User: What chemical problem does this site on bacterial xanthine phosphoribosyltransferase pose for a minibinder?

Target: MSEAQGYSGKQYLSWQDITNLVSRLLGQLNPNDFDCILAVTRGGMIPACLVSEATDQRNILTAAVMFYTDVGETIKDPVFLQFPSDSLLYGKRILIVDDVWDSGKTAVAVRERVRLAGGHPQVAVLHYKPQKSQFPGDAPDYYAAETDAWIVYPWDPAQGWTALGQGVSQA

Starting binder: HESSSSGSSSSYSEDFRETMRAILRIDHELVVKAFLRLMEEQRRQGLLTEEMLEIMEEIKEKYERLRSS

Model: The binder's helices must cover a greasy patch, including target Met45, Ile46, Cys49 and Leu50, while accommodating charged neighbours such as target Arg42, Glu53 and Arg58. Every structure and effect here comes from computer prediction, with nothing measured in a lab.

User: What do the binder substitutions p.Glu14Arg, p.Ala22Thr and p.Leu38Met do? Glu14 has no steady contact, Ala22 touches target Trp161, and Leu38 meets target Met45, Cys49, Ile60 and Thr62.

Model: The predicted effect is positive, making this the running best. The binder shifts: Thr22 meets target Trp155, Met38 keeps the old contacts except Thr62, and Lys33 gains a salt bridge to target Glu53. Flexible methionine may ease the fit, though no substitution is isolated.

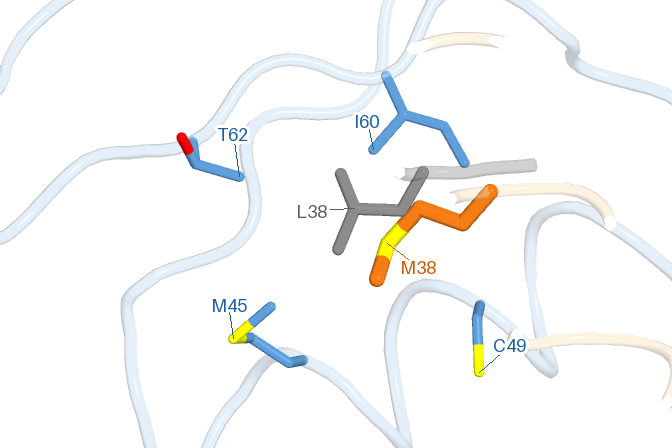
Binder p.Leu38Met beside target Met45, Cys49, Ile60 and Thr62, with the old side chain gray, the new orange and target residues blue. Here and below, any dashes link polar atoms that lie close in one sampled model; the text counts only contacts that most of the models share.

User: And p.Arg37Phe, p.Glu41Arg and p.Gln42Met? Arg37 forms salt bridges with target Glu53 and Asp56, Glu41 touches target Arg58, and Gln42 hydrogen-bonds to the backbone of target Ile60.

Model: Predicted affinity decreases sharply, and no reliable binding arrangement emerges. Losing those polar bonds while putting a positive charge beside target Arg58 probably explains it.

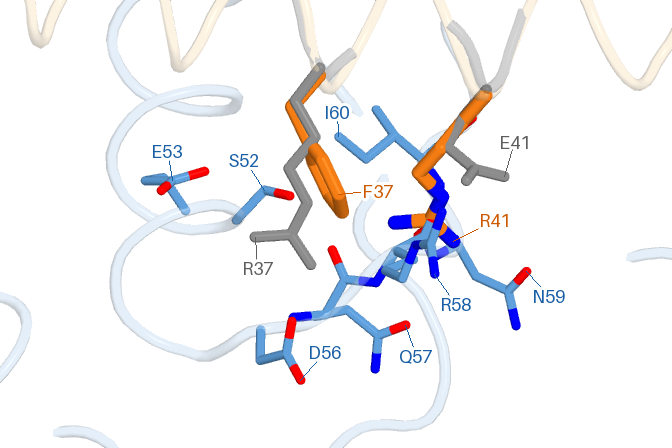
Binder p.Arg37Phe and p.Glu41Arg, overlaid on the earlier pose, near target Glu53, Asp56 and Arg58.

User: What about p.His1Gln with p.Phe35Leu? His1 has no lasting contact, while Phe35 rests on target Met45 and Cys49.

Model: The pair is expected to help and is carried forward. Leu35 touches only Cys49, and the binder moves, with Asp15 gaining a hydrogen bond to target Thr41 and Tyr12 losing one to target Thr62. Gln1 stays free, so the smaller leucine seems the likelier cause.

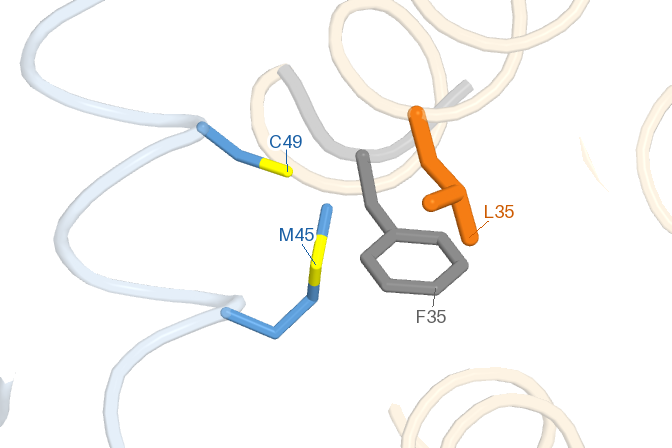
Binder p.Phe35Leu beside target Met45 and Cys49.

User: How do p.Val31Ile, p.Gln45Tyr and p.Leu47Phe fare? Val31 sits on target Ile46 and Leu50, Gln45 hydrogen-bonds to target Asn59, and Leu47 touches target Leu88.

Model: The predicted effect is strongly negative, leaving the binder's placement uncertain. All three side chains grow, so crowding is plausible.

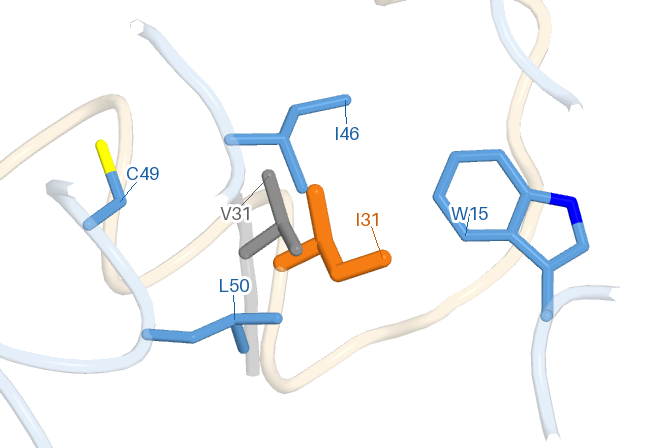
Binder p.Val31Ile among target Trp15, Ile46, Cys49 and Leu50.

User: Consider p.Tyr12Gln, p.Thr19Asp and p.Lys33Asp. Tyr12 grazes target Leu81 and Gln82, Thr19 touches target Thr41, Arg42 and Met45, and Lys33 pairs with target Glu53.

Model: These are expected to hurt badly, and no dependable complex is predicted. Asp33 would face a like charge, and Asp19 may be costly to bury beside the target's methionine.

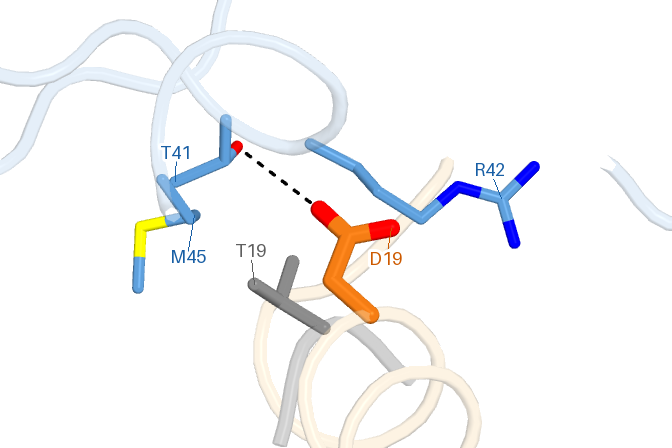
Binder p.Thr19Asp near target Thr41, Arg42 and Met45.

User: What happens with p.Asp15Gln, p.Ile26Val and p.Leu36Val? Asp15 contacts target Thr41 and Ala64, loop residue Ile26 touches target Trp15 and Trp155, and Leu36 has no regular partner.

Model: Predicted affinity increases greatly, giving a new running best. Gln15 lies against target Ala64 and Gln82, Val26 keeps both tryptophans and adds target Ile46, and Thr22 gains a hydrogen bond to target Arg42. Valine may seat the loop more closely, but the credit belongs to the set.

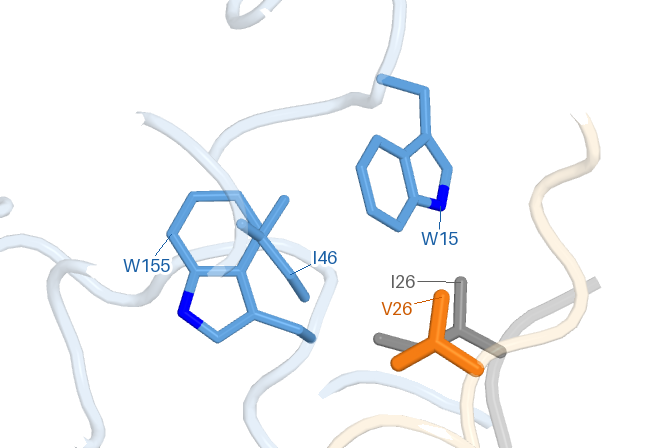
Binder p.Ile26Val beside target Trp15, Ile46 and Trp155.

User: Take p.Val31Ile with p.Glu41Gln and p.Thr49Asn. Val31 now meets target Ile46, Cys49 and Leu50, Glu41 touches target Arg58 and Asn59, and Thr49 has no steady partner.

Model: A large drop in affinity is predicted, with no trustworthy pose. Isoleucine may overfill its space, and Gln41 gives up a negative charge beside the target's arginine.

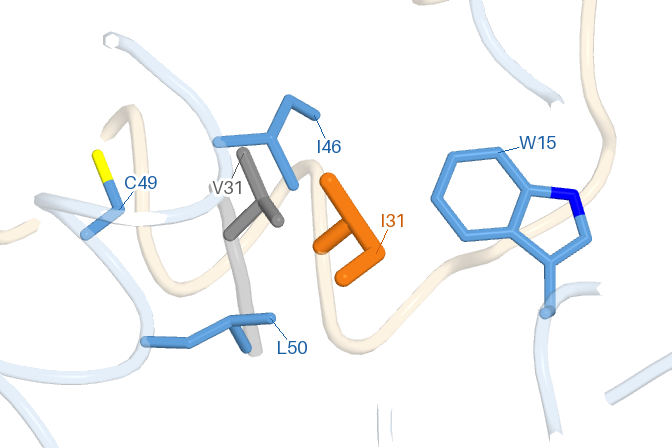
Binder p.Val31Ile against target Trp15, Ile46, Cys49 and Leu50.

User: What of p.Glu18Asp and p.Leu35Phe? Glu18 makes no stable contact, and Leu35 rests on target Cys49.

Model: The variant is expected to hurt considerably. Asp18 gains a salt bridge to target Arg42 and Phe35 still touches Cys49, but the binder shifts and Gln15 leaves target Ala64 and Gln82. The ring may be too bulky, consistent with the earlier gain when leucine replaced it.

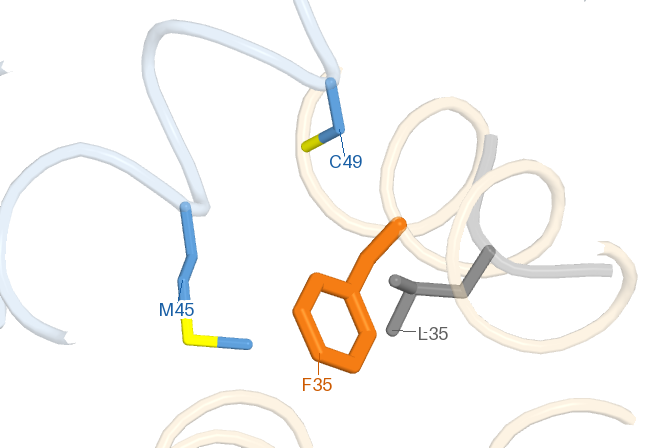
Binder p.Leu35Phe beside target Met45 and Cys49.

User: And p.Leu30Ile, p.Leu35Asn and p.Arg37Asn? Leu30 brushes target Leu50 and Glu53, Leu35 touches target Cys49, and Arg37 pairs with target Asp56 while lying against Arg58.

Model: Here the predicted effect is heavily negative. Ile30 meets Glu53, but Asn35 only skims target Met45 and Cys49, Asn37 lacks the salt bridge, and Thr22 loses target Arg42. Polar asparagine probably suits the greasy patch poorly.

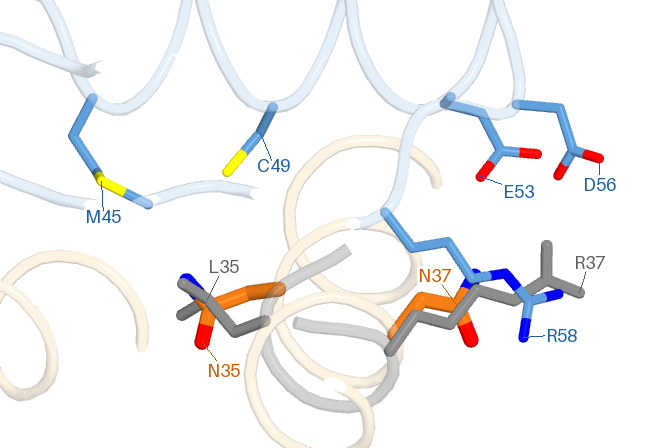
Binder p.Arg37Asn and p.Leu35Asn near target Met45, Cys49, Asp56 and Arg58.

User: How about p.Val31Ile with p.Gln42Leu? Val31 sits on target Ile46, Cys49 and Leu50, and Gln42 bonds to the backbone of target Ile60.

Model: Predicted affinity decreases steeply, and the binder finds no convincing position. Leucine's side chain cannot make that hydrogen bond, which may compound crowding at position 31.

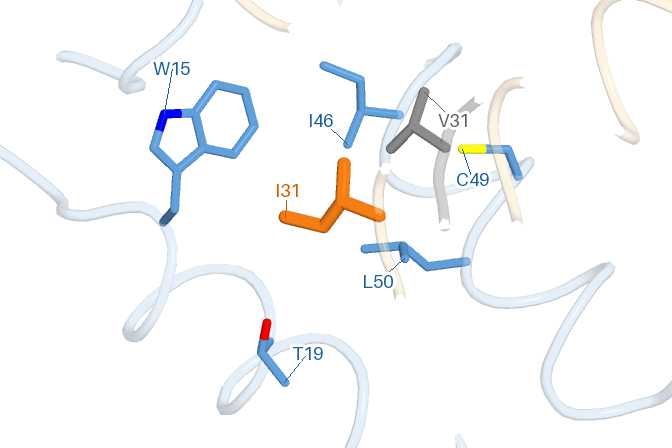
Binder p.Val31Ile near target Trp15, Thr19, Ile46, Cys49 and Leu50.

User: What follows from p.Phe16Gln, p.Leu35Met and p.Arg44Tyr? Phe16 lightly touches target Thr62 and Gln82, Leu35 meets target Cys49, and Arg44 has no fixed partner.

Model: They are expected to hurt severely, with no reliable docking. The old contacts do little to explain this, though Phe16 might support the binder's own fold.

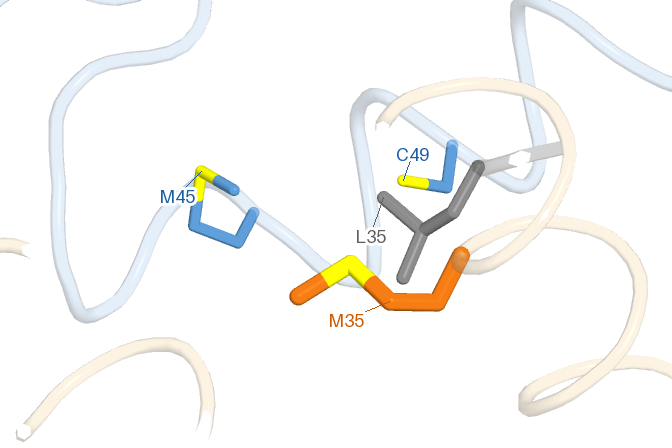
Binder p.Leu35Met beside target Met45 and Cys49.

User: Consider p.Tyr12Leu, p.Gln15Trp and p.Met38Ile. Tyr12 touches target Gln82, Gln15 meets target Ala64 and Gln82, and Met38 lies on target Met45 and Ile60.

Model: The predicted effect is very negative, and the complex becomes uncertain. Tryptophan may be too large against the target's strands, and branched isoleucine may not match methionine's reach.

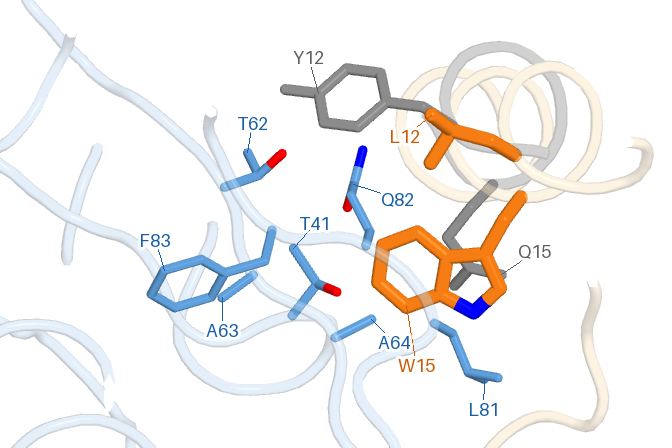
Binder p.Gln15Trp and p.Tyr12Leu, overlaid on the earlier pose, near target Thr41, Ala64, Leu81 and Gln82.

User: What about p.Ile23Val, p.Leu30Ile and p.Lys33Gln? Ile23 covers target Met45 and Ile46, Leu30 grazes target Leu50 and Glu53, and Lys33 forms a salt bridge with that glutamate.

Model: Predicted affinity falls a long way. Val23 and Ile30 touch the same partners, and Gln33 hydrogen-bonds to Glu53, but the binder moves and Arg37 loses its bridge to target Asp56. Weaker charge pairing along this edge may be responsible.

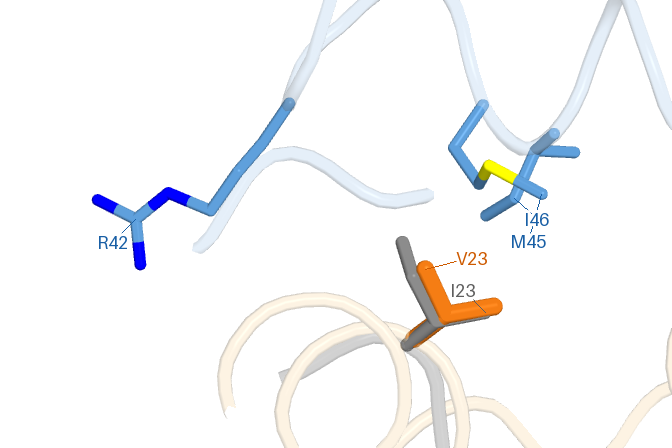
Binder p.Ile23Val near target Arg42, Met45 and Ile46.

User: And p.Tyr12Asp, p.Phe16Leu and p.Arg37Leu? Tyr12 rests on target Gln82, Phe16 skims target Thr62 and Gln82, and Arg37 pairs with target Asp56.

Model: This set is expected to hurt greatly, yielding no credible arrangement. It removes both aromatic rings and a salt bridge, any of which could matter.

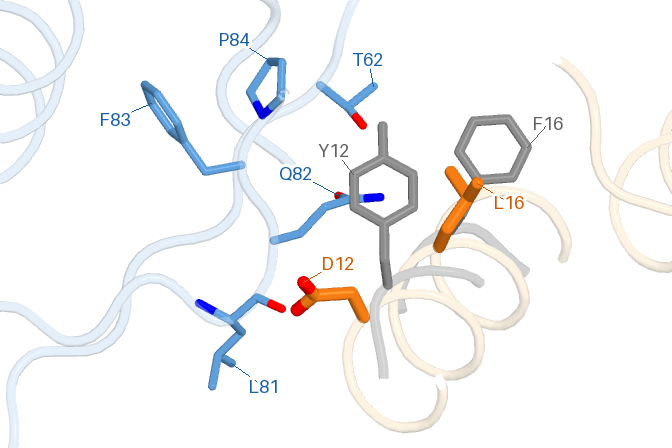
Binder p.Tyr12Asp and p.Phe16Leu, overlaid on the earlier pose, near target Thr62, Leu81 and Gln82.

User: What does p.Glu18Asp do alongside p.Val31Ile? Glu18 has no steady contact, and Val31 meets target Ile46, Cys49 and Leu50.

Model: The predicted effect is strongly negative. Asp18 stays free, Ile31 trades Cys49 for target Trp15, and Val26 loses target Trp155 as the binder shifts. Every variant with Ile31 fares poorly, suggesting a tight space, although aspartate could also weaken the first helix.

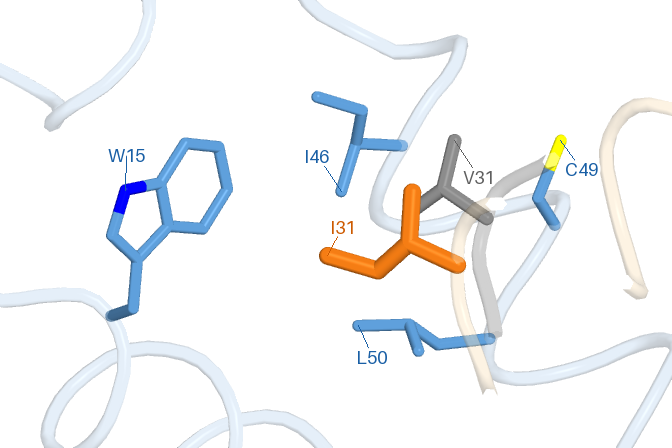
Binder p.Val31Ile amid target Trp15, Ile46, Cys49 and Leu50.

User: How do p.Phe16Ile, p.Val26Glu and p.Leu47Gln fare? Phe16 brushes target Thr62 and Gln82, Val26 touches target Trp15, Ile46 and Trp155, and Leu47 meets target Leu88.

Model: Predicted affinity decreases markedly, with no well-defined pose. Glutamate would bring a charge into a hydrophobic cluster, and Gln47 probably weakens another nonpolar contact.

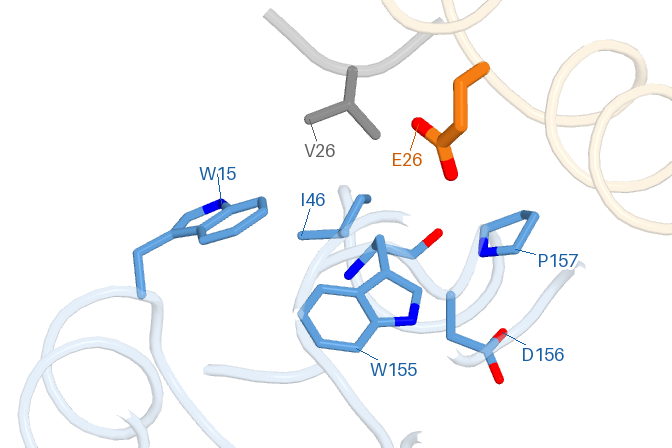
Binder p.Val26Glu, overlaid on the earlier pose, near target Trp15, Ile46 and Trp155.

User: Which design is best overall?

Model: It carries p.His1Gln, p.Glu14Arg, p.Asp15Gln, p.Ala22Thr, p.Ile26Val, p.Phe35Leu, p.Leu36Val and p.Leu38Met. Its interface is confidently modelled, and it is predicted to bind far better than the start.

Final binder: QESSSSGSSSSYSRQFRETMRTILRVDHELVVKALVRMMEEQRRQGLLTEEMLEIMEEIKEKYERLRSS

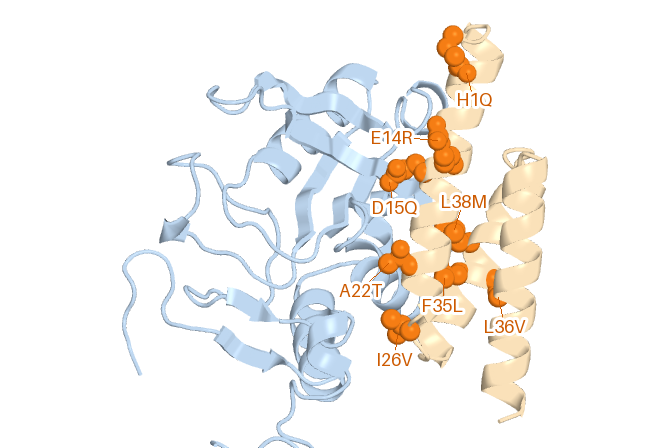
The final complex, with the target pale blue, the binder pale orange and side chains that differ from the start as orange spheres.

User: What does this target want from a binder?

Model: The predictions favor modestly sized nonpolar side chains at the centre: binder Ile23 on target Met45 and Ile46, Val26 against target Trp15 and Trp155, Val31 on target Ile46, Cys49 and Leu50, Leu35 on target Cys49, and Met38 on target Met45 and Ile60.

Around these, they favor matched polar groups: positive binder Lys33 and Arg37 for target Glu53 and Asp56, acidic Glu41 beside target Arg58, and hydrogen bonds from Thr22 to target Arg42 and Gln42 to the backbone of target Ile60. Binder Tyr12 and Gln15 suit the strand surface at target Gln82.

Substitutions always come in groups, so each preference is an inference. Even so, the predictions argue against extra bulk at binder positions 31 and 35, acidic residues at 19 and 26, replacing Tyr12 or Phe16, and giving up the salt bridges at the edge.